# Varying an antibody Fv against a MoaD/ThiS family protein

The target is a MoaD/ThiS family protein from unclassified candidate division NC10.

Target sequence: MARVRFLGLVRDWMRCSSLEADADSLREILRAMREKGGWRLEEKAFRNGDRPIPEMEFLVNGHNVRFLQGVDTALKPEDEVVVFLHRSWAEVPFM

Starting heavy and light chains, each numbered sequentially: VH: QVQLVQSGAEVKKPGSSVKVSCKASGGTSPGYFMHWVRQAPGQGLEWIGRILLGFDLYNYNQKFKGRATITADKSTSTAYMELSSLRSEDTAVYYCARSDVGGIPQLDYWGQGTLVTVSS VL: QIQLTQSPSSLSASVGDRVTITCSASSSSYYVYWYQQKPGKAPKAWIYYTSNLQSGVPSRFSGSGSGTDYTLTISSLQPEDFATYYCQQIYGRQDTFGGGTKVEIK

A model of the two together, with the target as the first chain:
Amino acid sequence: MARVRFLGLVRDWMRCSSLEADADSLREILRAMREKGGWRLEEKAFRNGDRPIPEMEFLVNGHNVRFLQGVDTALKPEDEVVVFLHRSWAEVPFM
Amino acid sequence: QVQLVQSGAEVKKPGSSVKVSCKASGGTSPGYFMHWVRQAPGQGLEWIGRILLGFDLYNYNQKFKGRATITADKSTSTAYMELSSLRSEDTAVYYCARSDVGGIPQLDYWGQGTLVTVSS
Amino acid sequence: QIQLTQSPSSLSASVGDRVTITCSASSSSYYVYWYQQKPGKAPKAWIYYTSNLQSGVPSRFSGSGSGTDYTLTISSLQPEDFATYYCQQIYGRQDTFGGGTKVEIK
């Protein structure tokens, strides 16, 4: 299963530090995040249905998905996904 | 311009510890990893580990897990690498280098290196 | 843990020669990164995302490959190209360098 780690405010919104998912794409990770995080996460992190806010960053095996296939980036069971907010994630307090 | 300035050369005895510092100055970069890489005399590059500055995310080369400790002090823009239980084969130049989390993950800025010599 | 094997470990070549350096990974990833290092200096970022040249890198350099097998090629070797070249792969929680290839003047 792919291992997903949440950092900073994303960790706070998810109310957990990690998640394991049987997912073959980032799109399925986003769905798993919305299901686990519920309305609290969706209010903060998603727009127009299931589109993450542009400040949210995703690393798959250390690579930013904007330089891969975005939400269609394929995942393998040993892959690591890291989810965080761009640049301000170290300095943004709890809401 | 980003500059990484490391602490000076160290001579250590086997069994002791060394703590190398790396101060970032000259500019700002939104969110980055600070990496530590060493190079023994006449040898190649060996990745030690990294820390995501501002968070509790760090990764280590398994070879050094248990001996290497990477930390950072955001208030001074300084990262540290401590290596314990030193052996003669730990004699190397130790580099800090950064990678941008929001961009190309290549190590784009390097410190000048810190020679650590372990001898009796 | 991912291992990177560079070949050759060293080579001698003349100015004007075509030089090819290989990097083989024990596991597939997305990209390979290349560095140039001259004696007494820190490494310099050289090629990113397998095939993209860093700013200031001469066009005689190229990178290619996919899966587990990657190459750095110098189409016409110049005096300033004598250095050691390292490949790097980032995969999950690991970051790994190849053993290096020293390019020497013949």
């Amino acid at each position: 299963m792919a291992r997903v780690r949440f950092l900073g405010l994303v960790r706070d919104w998810m109310r957990c530090s990690s998640l394991e998912a049987d997912a073959d794409s980032l799109r399925e990770i986003l769905r798993a995040m919305r299901e686990k995080g519920g309305w609290r996460l969706e209010e903060k992190a998603f727009r127009n249905g299931d589109r993450p806010i542009p400040e949210m960053e995703f690393l798959v095996n250390g690579h930013n998905v904007r330089f891969l296939q975005g939400v269609d980036t394929a995942l393998k069971p040993e892959d690591e996904v890291v989810v965080f907010l761009h640049r301000s994630w170290a300095e943004v307090p709890f809401m | 311009q980003v500059q990484l300035v490391q602490s000076g050369a160290e001579v250590k005895k086997p069994g002791s510890s060394v703590k190398v510092s790396c101060k970032a100055s000259g500019g700002t970069s939104p969110g980055y990893f600070m990496h530590w890489v060493r190079q023994a005399p006449g040898q190649g590059l060996e990745w030690i580990g990294r820390i995501l500055l501002g968070f509790d995310l760090y990764n280590y080369n398994q070879k050094f897990k248990g001996r290497a400790t990477i930390t950072a002090d955001k208030s001074t823009s300084t990262a540290y690498m401590e290596l314990s239980s030193l052996r003669s084969e730990d004699t190397a130049v130790y580099y800090c280098a950064r990678s941008d989390v929001g961009g190309i993950p290549q190590l784009d800025y390097w410190g000048q290196g810190t020679l650590v010599t372990v001898s009796s | 843990q991912i291992q990177l094997t560079q070949s050759p470990s060293s080579l001698s070549a003349s100015v004007g020669d075509r030089v090819t350096i290989t990097c083989s990974a024990s596991s597939s990833s997305y990209y390979v990164y290349w560095y140039q290092q001259k004696p007494g200096k820190a490494p310099k970022a050289w090629i990113y995302y397998t095939s993209n040249l860093q700013s200031g890198v001469p066009s005689r350099f190229s990178g290619s490959g996919s899966g587990t097998d990657y190459t750095l090629t110098i189409s016409s070797l110049q005096p300033e190209d004598f250095a050691t070249y390292y490949c790097q792969q980032i995969y999950g929680r690991q970051d790994t360098f190849g053993g290096g290839t020293k390019v020497e003047i013949k």

Every structure and binding outcome described here comes from computation, and none from experiment.

## 1. Heavy G103N and light R93S

Heavy G103N with light R93S improves the modelled interface. In CDR-L3, light Arg93 forms a salt bridge with target Glu80 but also lies near the like charge of target Arg3. Serine gives up both interactions. In CDR-H3, heavy Asn103 only grazes target Asn64 and Phe67. Elsewhere, heavy Pro105 settles against target His63, and the light Gly92 backbone gains a hydrogen bond to target Asn61.

Relief of charge repulsion may contribute, but neither substitution is tested alone. Both enter the parent sequence, the best design so far, on which the next variant is built.

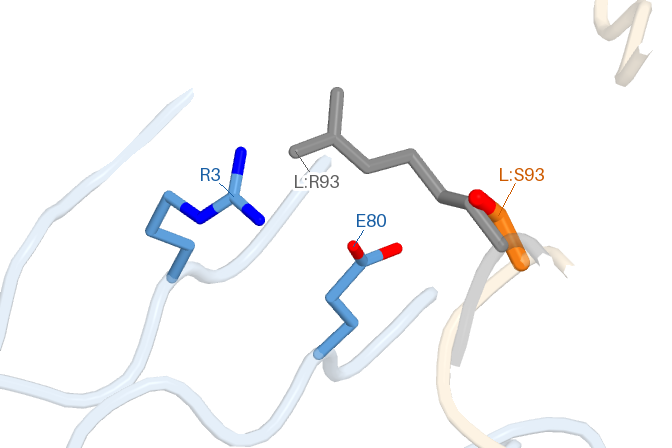
Light R93S near target Arg3 and Glu80, with the old side chain in gray, the new one in orange and target residues in blue. These views use one predicted model apiece and draw its polar contacts as dashes; the description keeps to bonds found in a majority of the models.

## 2. Heavy G102L

With heavy G102L, predicted affinity is essentially unchanged. The CDR-H3 glycine skims target Asn64, Arg66 and Phe67, whereas leucine rests against target Glu57 and His86. Heavy Pro30 also picks up target Trp89. The contacts do not explain why this added packing brings no gain, and the parent sequence stays as it is.

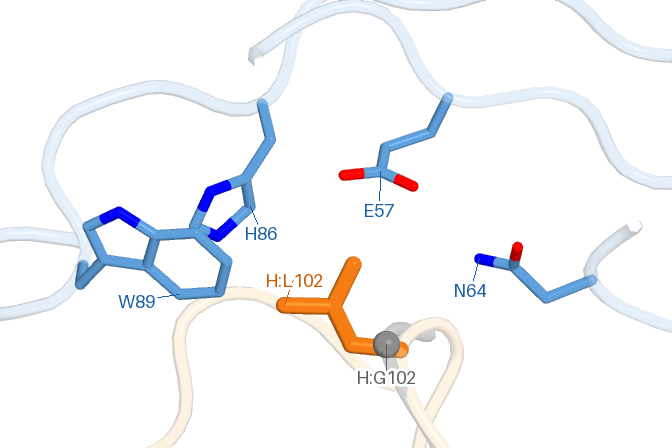
Heavy G102L with target Glu57, Asn64, His86 and Trp89.

## 3. Heavy F55V and D56E

Combining heavy F55V and D56E in CDR-H2 makes predicted affinity fall sharply. In the parent sequence, heavy Phe55 covers target Leu7, Gly8 and Phe84, while heavy Asp56 forms a salt bridge with target Arg11. The variant cannot be placed reliably on the target, so its contacts are unknown. Valine may be too small for this hydrophobic patch, and the longer glutamate may misplace the charge. Neither is kept.

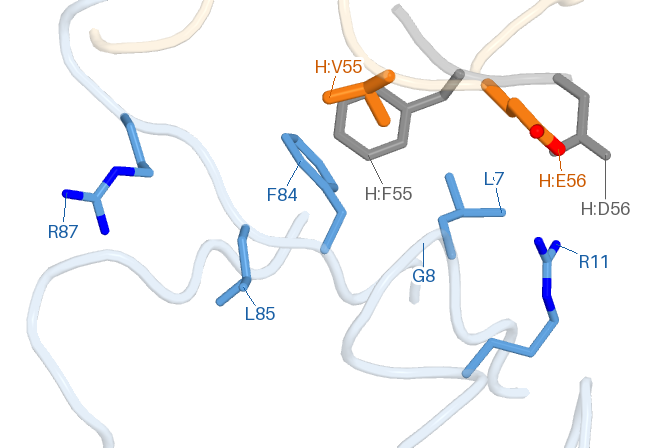
Heavy F55V and D56E with target Leu7, Gly8, Arg11 and Phe84.

## 4. Heavy P30S and light I90T

After heavy P30S and light I90T, the modelled interface deteriorates. Heavy Ser30 in CDR-H1 keeps proline's contact with target His86 and adds a hydrogen bond. Light Thr90 in CDR-L3 keeps isoleucine's contact with target His63 and also reaches Asn61.

However, the pose shifts. Although other hydrogen bonds form, heavy Phe55 leaves target Gly8, light Tyr30 leaves target His63, and the heavy Asp56 salt bridge breaks. These losses may outweigh the gains. The parent sequence stands.

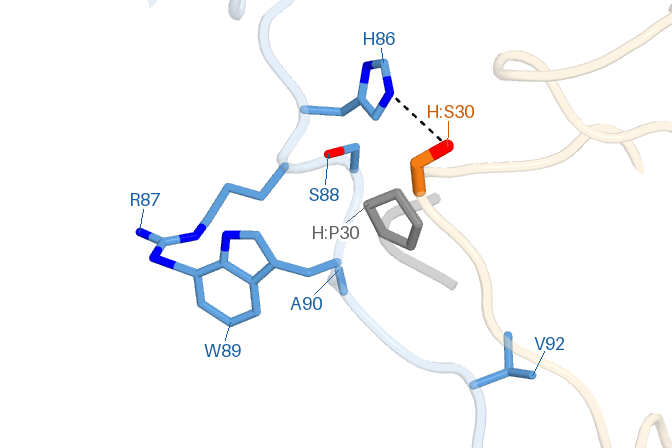
Heavy P30S beside target His86, Arg87, Ser88 and Trp89.

## 5. Heavy P30S and L57V

Pairing heavy P30S with heavy L57V produces a large fall in predicted affinity. Heavy Leu57 in CDR-H2 lies across the target strand residues Arg5, Leu7 and Val82; the shorter valine only brushes the first two. This time heavy Ser30 scarcely meets target His86, and the salt bridge to target Arg11 is again lost. Poorer coverage of the strands is a plausible cause, though the serine may share responsibility. Both are discarded.

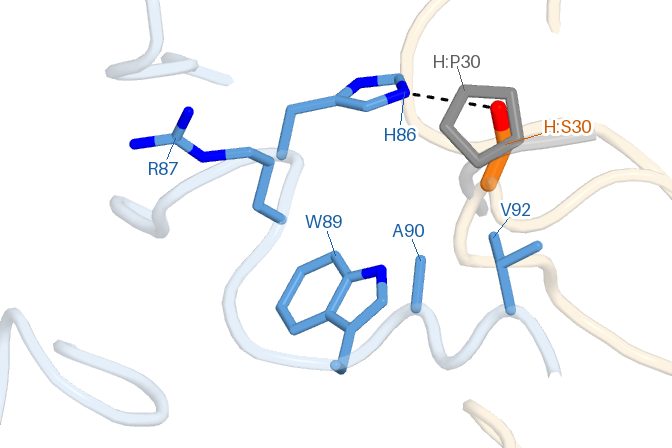
Heavy P30S with target His86, Arg87, Trp89 and Val92.

## 6. Heavy P30R and P105T

The variant carrying heavy P30R and P105T has lower predicted affinity. Heavy Arg30 replaces proline's packing against target His86 with glancing contacts to His86 and Trp89. In CDR-H3, heavy Thr105 stays against target His63 and adds a hydrogen bond. Light Tyr33 gains packing with that histidine as light Tyr30 loses it, and the salt bridge to target Arg11 disappears. Since proline restrains the backbone, replacing two may also loosen the loops. The parent sequence keeps both prolines.

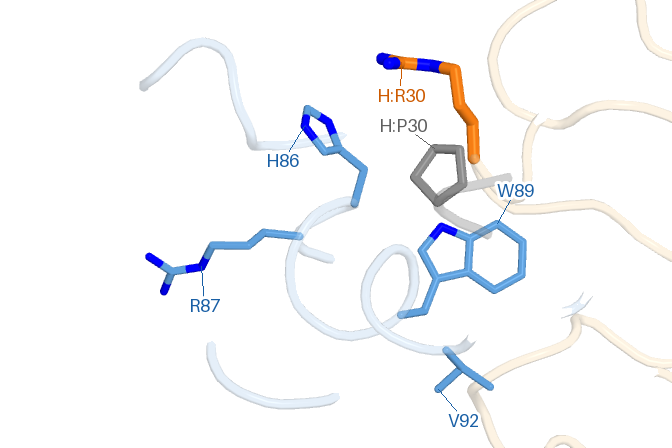
Heavy P30R near target His86, Arg87, Trp89 and Val92.

## 7. Heavy L57F

With heavy L57F alone, predicted affinity rises. Phenylalanine meets the same target residues as leucine: Arg5, Leu7 and Val82. Its broad ring probably covers the two hydrophobic side chains and the arginine's aliphatic stem more fully. The gain comes despite loss of the salt bridge between heavy Asp56 and target Arg11, suggesting that this pairing is dispensable. Heavy Phe57 joins the parent sequence.

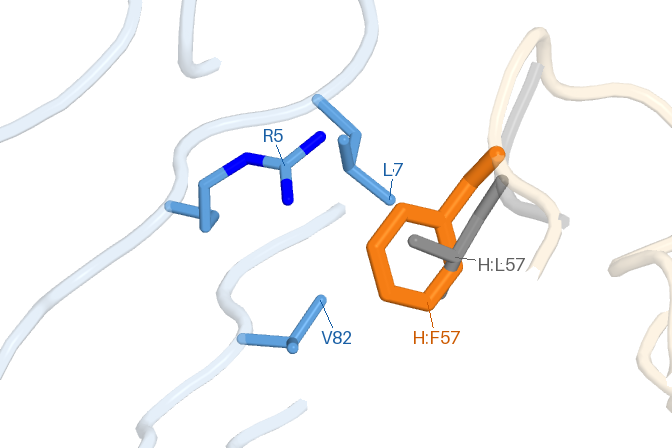
Heavy L57F against target Arg5, Leu7 and Val82.

## 8. Heavy G102L and light Y49F

When heavy G102L is combined with light Y49F, the modelled interface improves. Leucine again replaces glycine's faint contacts with packing against target Glu57 and His86. In CDR-L2, light Phe49 lacks tyrosine's hydroxyl but keeps a ring against target Phe67, a suitably nonpolar partner.

New hydrogen bonds link light Tyr31 to the target Phe67 backbone and light Tyr91 to target Asn61, while some packing with target Leu68 and Phe84 is lost. Heavy G102L alone is neutral in variant 2, but the parent sequence has since changed, so the gain could reflect light Y49F or a combined effect. Both are carried forward.

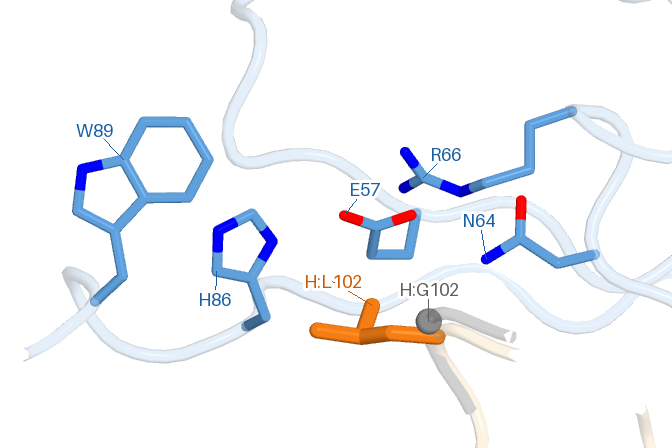
Heavy G102L among target Glu57, Asn64, Arg66, His86 and Trp89.

## 9. Heavy F55N and L102I

Heavy F55N together with heavy L102I lowers predicted affinity. Small, polar heavy Asn55 hardly reaches target Leu7 and Gly8 and loses Phe84. Heavy Ile102 retains leucine's partners, adds target Phe84, and makes a backbone hydrogen bond to target Asn64 as heavy Val101 loses its own. Heavy Phe33 and Pro105 also lose packing. Uncovering the hydrophobic patch may cost more than isoleucine recovers, and the variant is set aside.

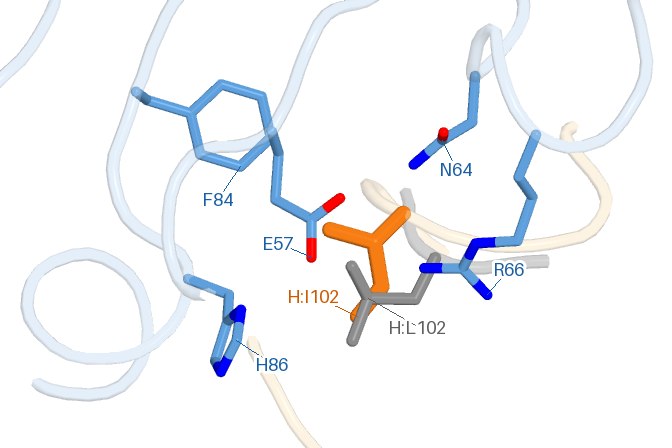
Heavy L102I with target Glu57, Asn64, Phe84 and His86.

## 10. Heavy G31Y and P105T

Introducing heavy G31Y and P105T causes the modelled interface to deteriorate. Heavy Gly31 in CDR-H1 has no stable partner, whereas tyrosine lies against target Phe84 and His86 and hydrogen bonds to the Arg87 backbone. Heavy Thr105, like proline, contacts target His63. Yet the pose moves, and light Tyr30 loses its hold on target Asn61 and His63. Gains on one chain may thus be paid for on the other. Neither substitution is adopted.

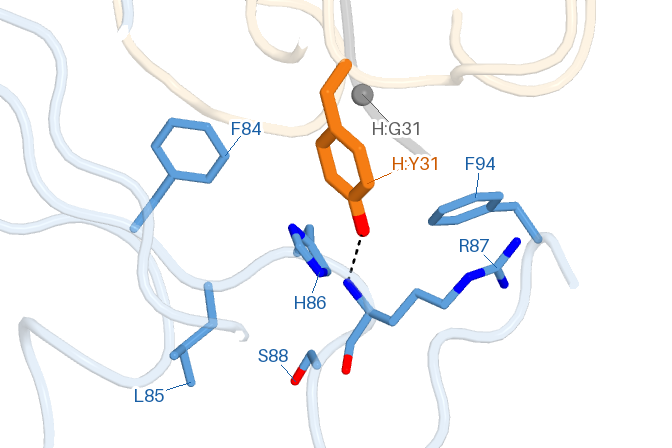
Heavy G31Y beside target Phe84, His86, Arg87 and Phe94.

## 11. Heavy F55M and F57Q

With heavy F55M and F57Q, predicted affinity falls steeply. Methionine keeps target Leu7 but loses Gly8 and Phe84. Glutamine keeps target Arg5 and hydrogen bonds to Glu80, but gives up Leu7 and Val82. Flexible side chains, one of them polar, appear to be poor replacements for two flat rings on this largely nonpolar surface. The parent sequence retains both phenylalanines.

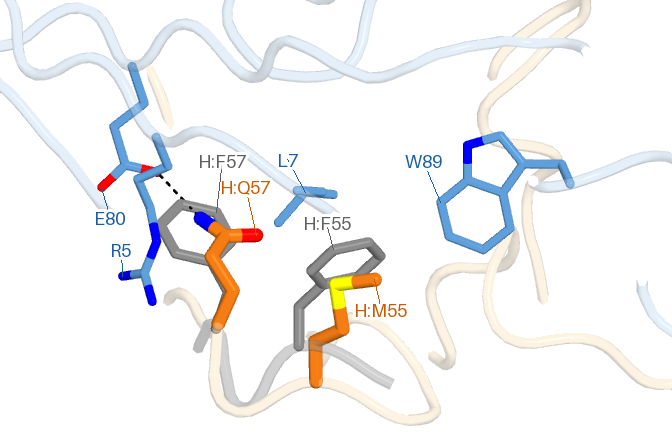
Heavy F55M and F57Q with target Arg5, Leu7, Glu80 and Trp89, the old binder overlaid on the new pose.

## 12. Heavy P30R and P105T

Applied to the current parent sequence, heavy P30R and P105T make the modelled interface deteriorate severely. Heavy Pro30 now has no consistent contact, while arginine reaches target Ser88 and hydrogen bonds to the Arg87 backbone. Heavy Thr105 exchanges proline's packing against target His63 for marginal contacts with Gly62, His63 and Asn64. Light Tyr30 also loses target Asn61, and light Tyr31 loses target His63. Disruption around this target loop may explain the result. The pair is again dropped.

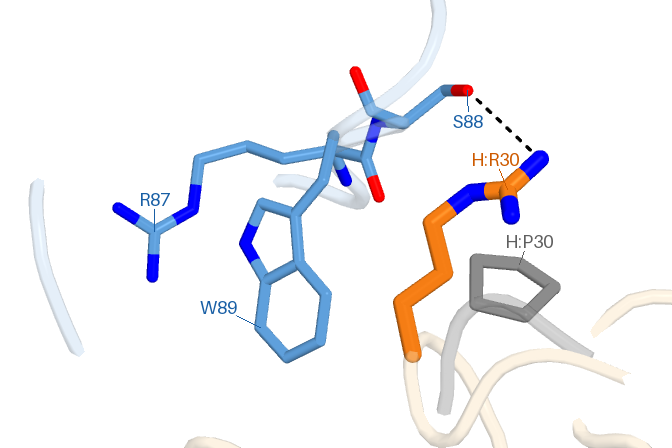
Heavy P30R with target Arg87, Ser88 and Trp89.

## 13. Heavy I104V and light F49Y

Heavy I104V plus the reversion light F49Y brings a fall in predicted affinity. Local contacts offer little explanation: heavy residue 104 in CDR-H3 still just grazes target Phe67, and light residue 49 still rests against it. Nearby, light Tyr31 loses its hydrogen bond to the target Phe67 backbone and takes over target Leu68 from light Tyr30. The restored hydroxyl might disturb this arrangement, but its effect cannot be separated from valine's. The parent sequence is unchanged.

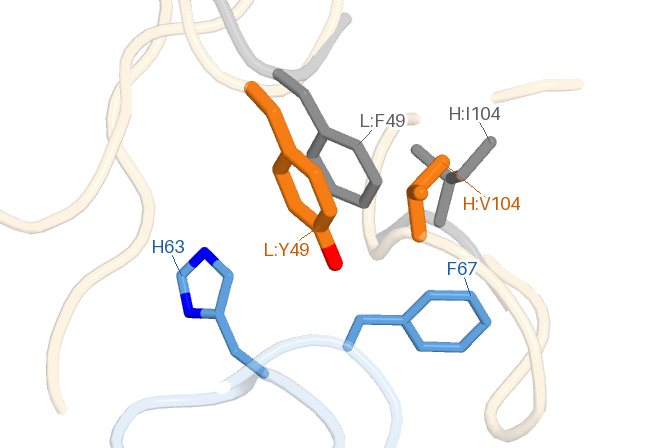
Light F49Y and heavy I104V near target His63 and Phe67.

## 14. Heavy F57T and light F49Y

When heavy F57T accompanies light F49Y, predicted affinity falls markedly. Threonine holds target Leu7 but loses Arg5 and Val82, consistent with the poor coverage by valine in variant 5. Light Tyr49 remains against target Phe67, while light Tyr30 loses its hydrogen bond to target Asn61 and its packing with His63 and Leu68. Both substitutions may contribute, and neither is retained.

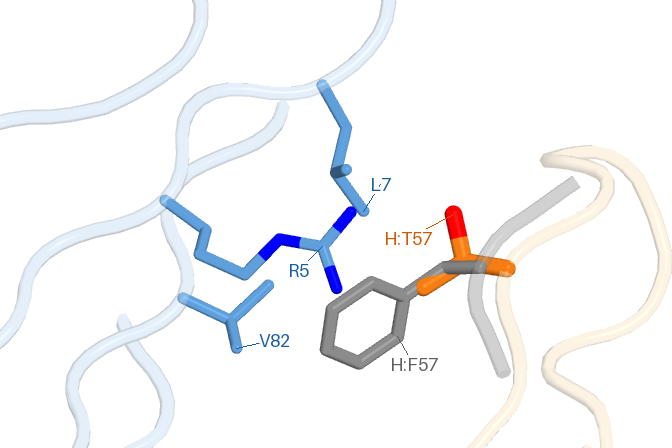
Heavy F57T with target Arg5, Leu7 and Val82.

## 15. Light Y30S and I90T

Light Y30S and I90T lead to a large deterioration of the modelled interface. In CDR-L1, light Tyr30 hydrogen bonds to target Asn61 and lies against Asn61, His63 and Leu68. Serine also has a hydroxyl but lacks the ring and its reach, and makes no lasting contact. Light Thr90 keeps target His63 while trading Gly62 for Asn61.

The pose shifts, as in the other variant containing light I90T, and light Tyr31 and Tyr91 lose hydrogen bonds. The two original side chains may together help seat the light chain. The variant is rejected.

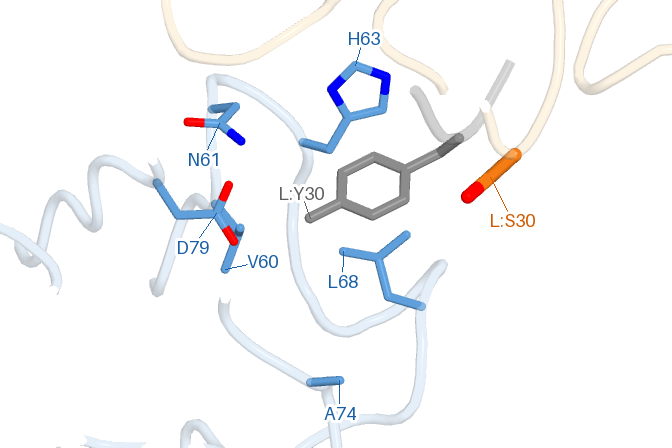
Light Y30S with target Asn61, His63, Leu68 and Asp79.

## The final design and what the predictions favor

Variant 8 is the best overall, with predicted affinity far above the start and a confidently modelled interface. It carries heavy L57F, G102L and G103N, and light Y49F and R93S.

Final sequences: VH: QVQLVQSGAEVKKPGSSVKVSCKASGGTSPGYFMHWVRQAPGQGLEWIGRILLGFDFYNYNQKFKGRATITADKSTSTAYMELSSLRSEDTAVYYCARSDVLNIPQLDYWGQGTLVTVSS VL: QIQLTQSPSSLSASVGDRVTITCSASSSSYYVYWYQQKPGKAPKAWIYFTSNLQSGVPSRFSGSGSGTDYTLTISSLQPEDFATYYCQQIYGSQDTFGGGTKVEIK

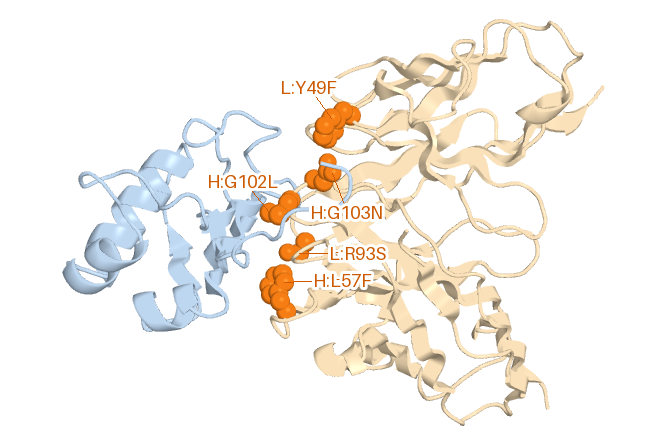
The whole final complex, with the target in pale blue, the binder in pale orange and side chains that differ from the start as orange spheres.

On the target's strands, the predictions favor broad hydrophobic side chains. Heavy Phe55 and Phe57 cover the patch around target Leu7, Val82 and Phe84, supported by heavy Val101 and by heavy Phe33 against target Leu59. Heavy Phe57 has the clearest evidence, since its gain comes from a single substitution.

Along the target loop from Asn61 to Leu68, they favor rings that also hydrogen bond: light Tyr30, Tyr31, Tyr33 and Tyr91. Nonpolar light Ile90 and heavy Pro105 meet target His63. Other preferences emerge only in pairs: light Phe49 against target Phe67 with heavy Leu102 against target Glu57 and His86, and uncharged light Ser93 with heavy Asn103.

The predictions argue against small or polar residues at heavy 55 and 57, and against the tested pairs that shrink light Tyr30 or replace light Ile90, heavy Pro30 or heavy Pro105. They favor preserving the strand packing and the light chain's hold on the target loop over adding a hydrogen bond or saving a salt bridge.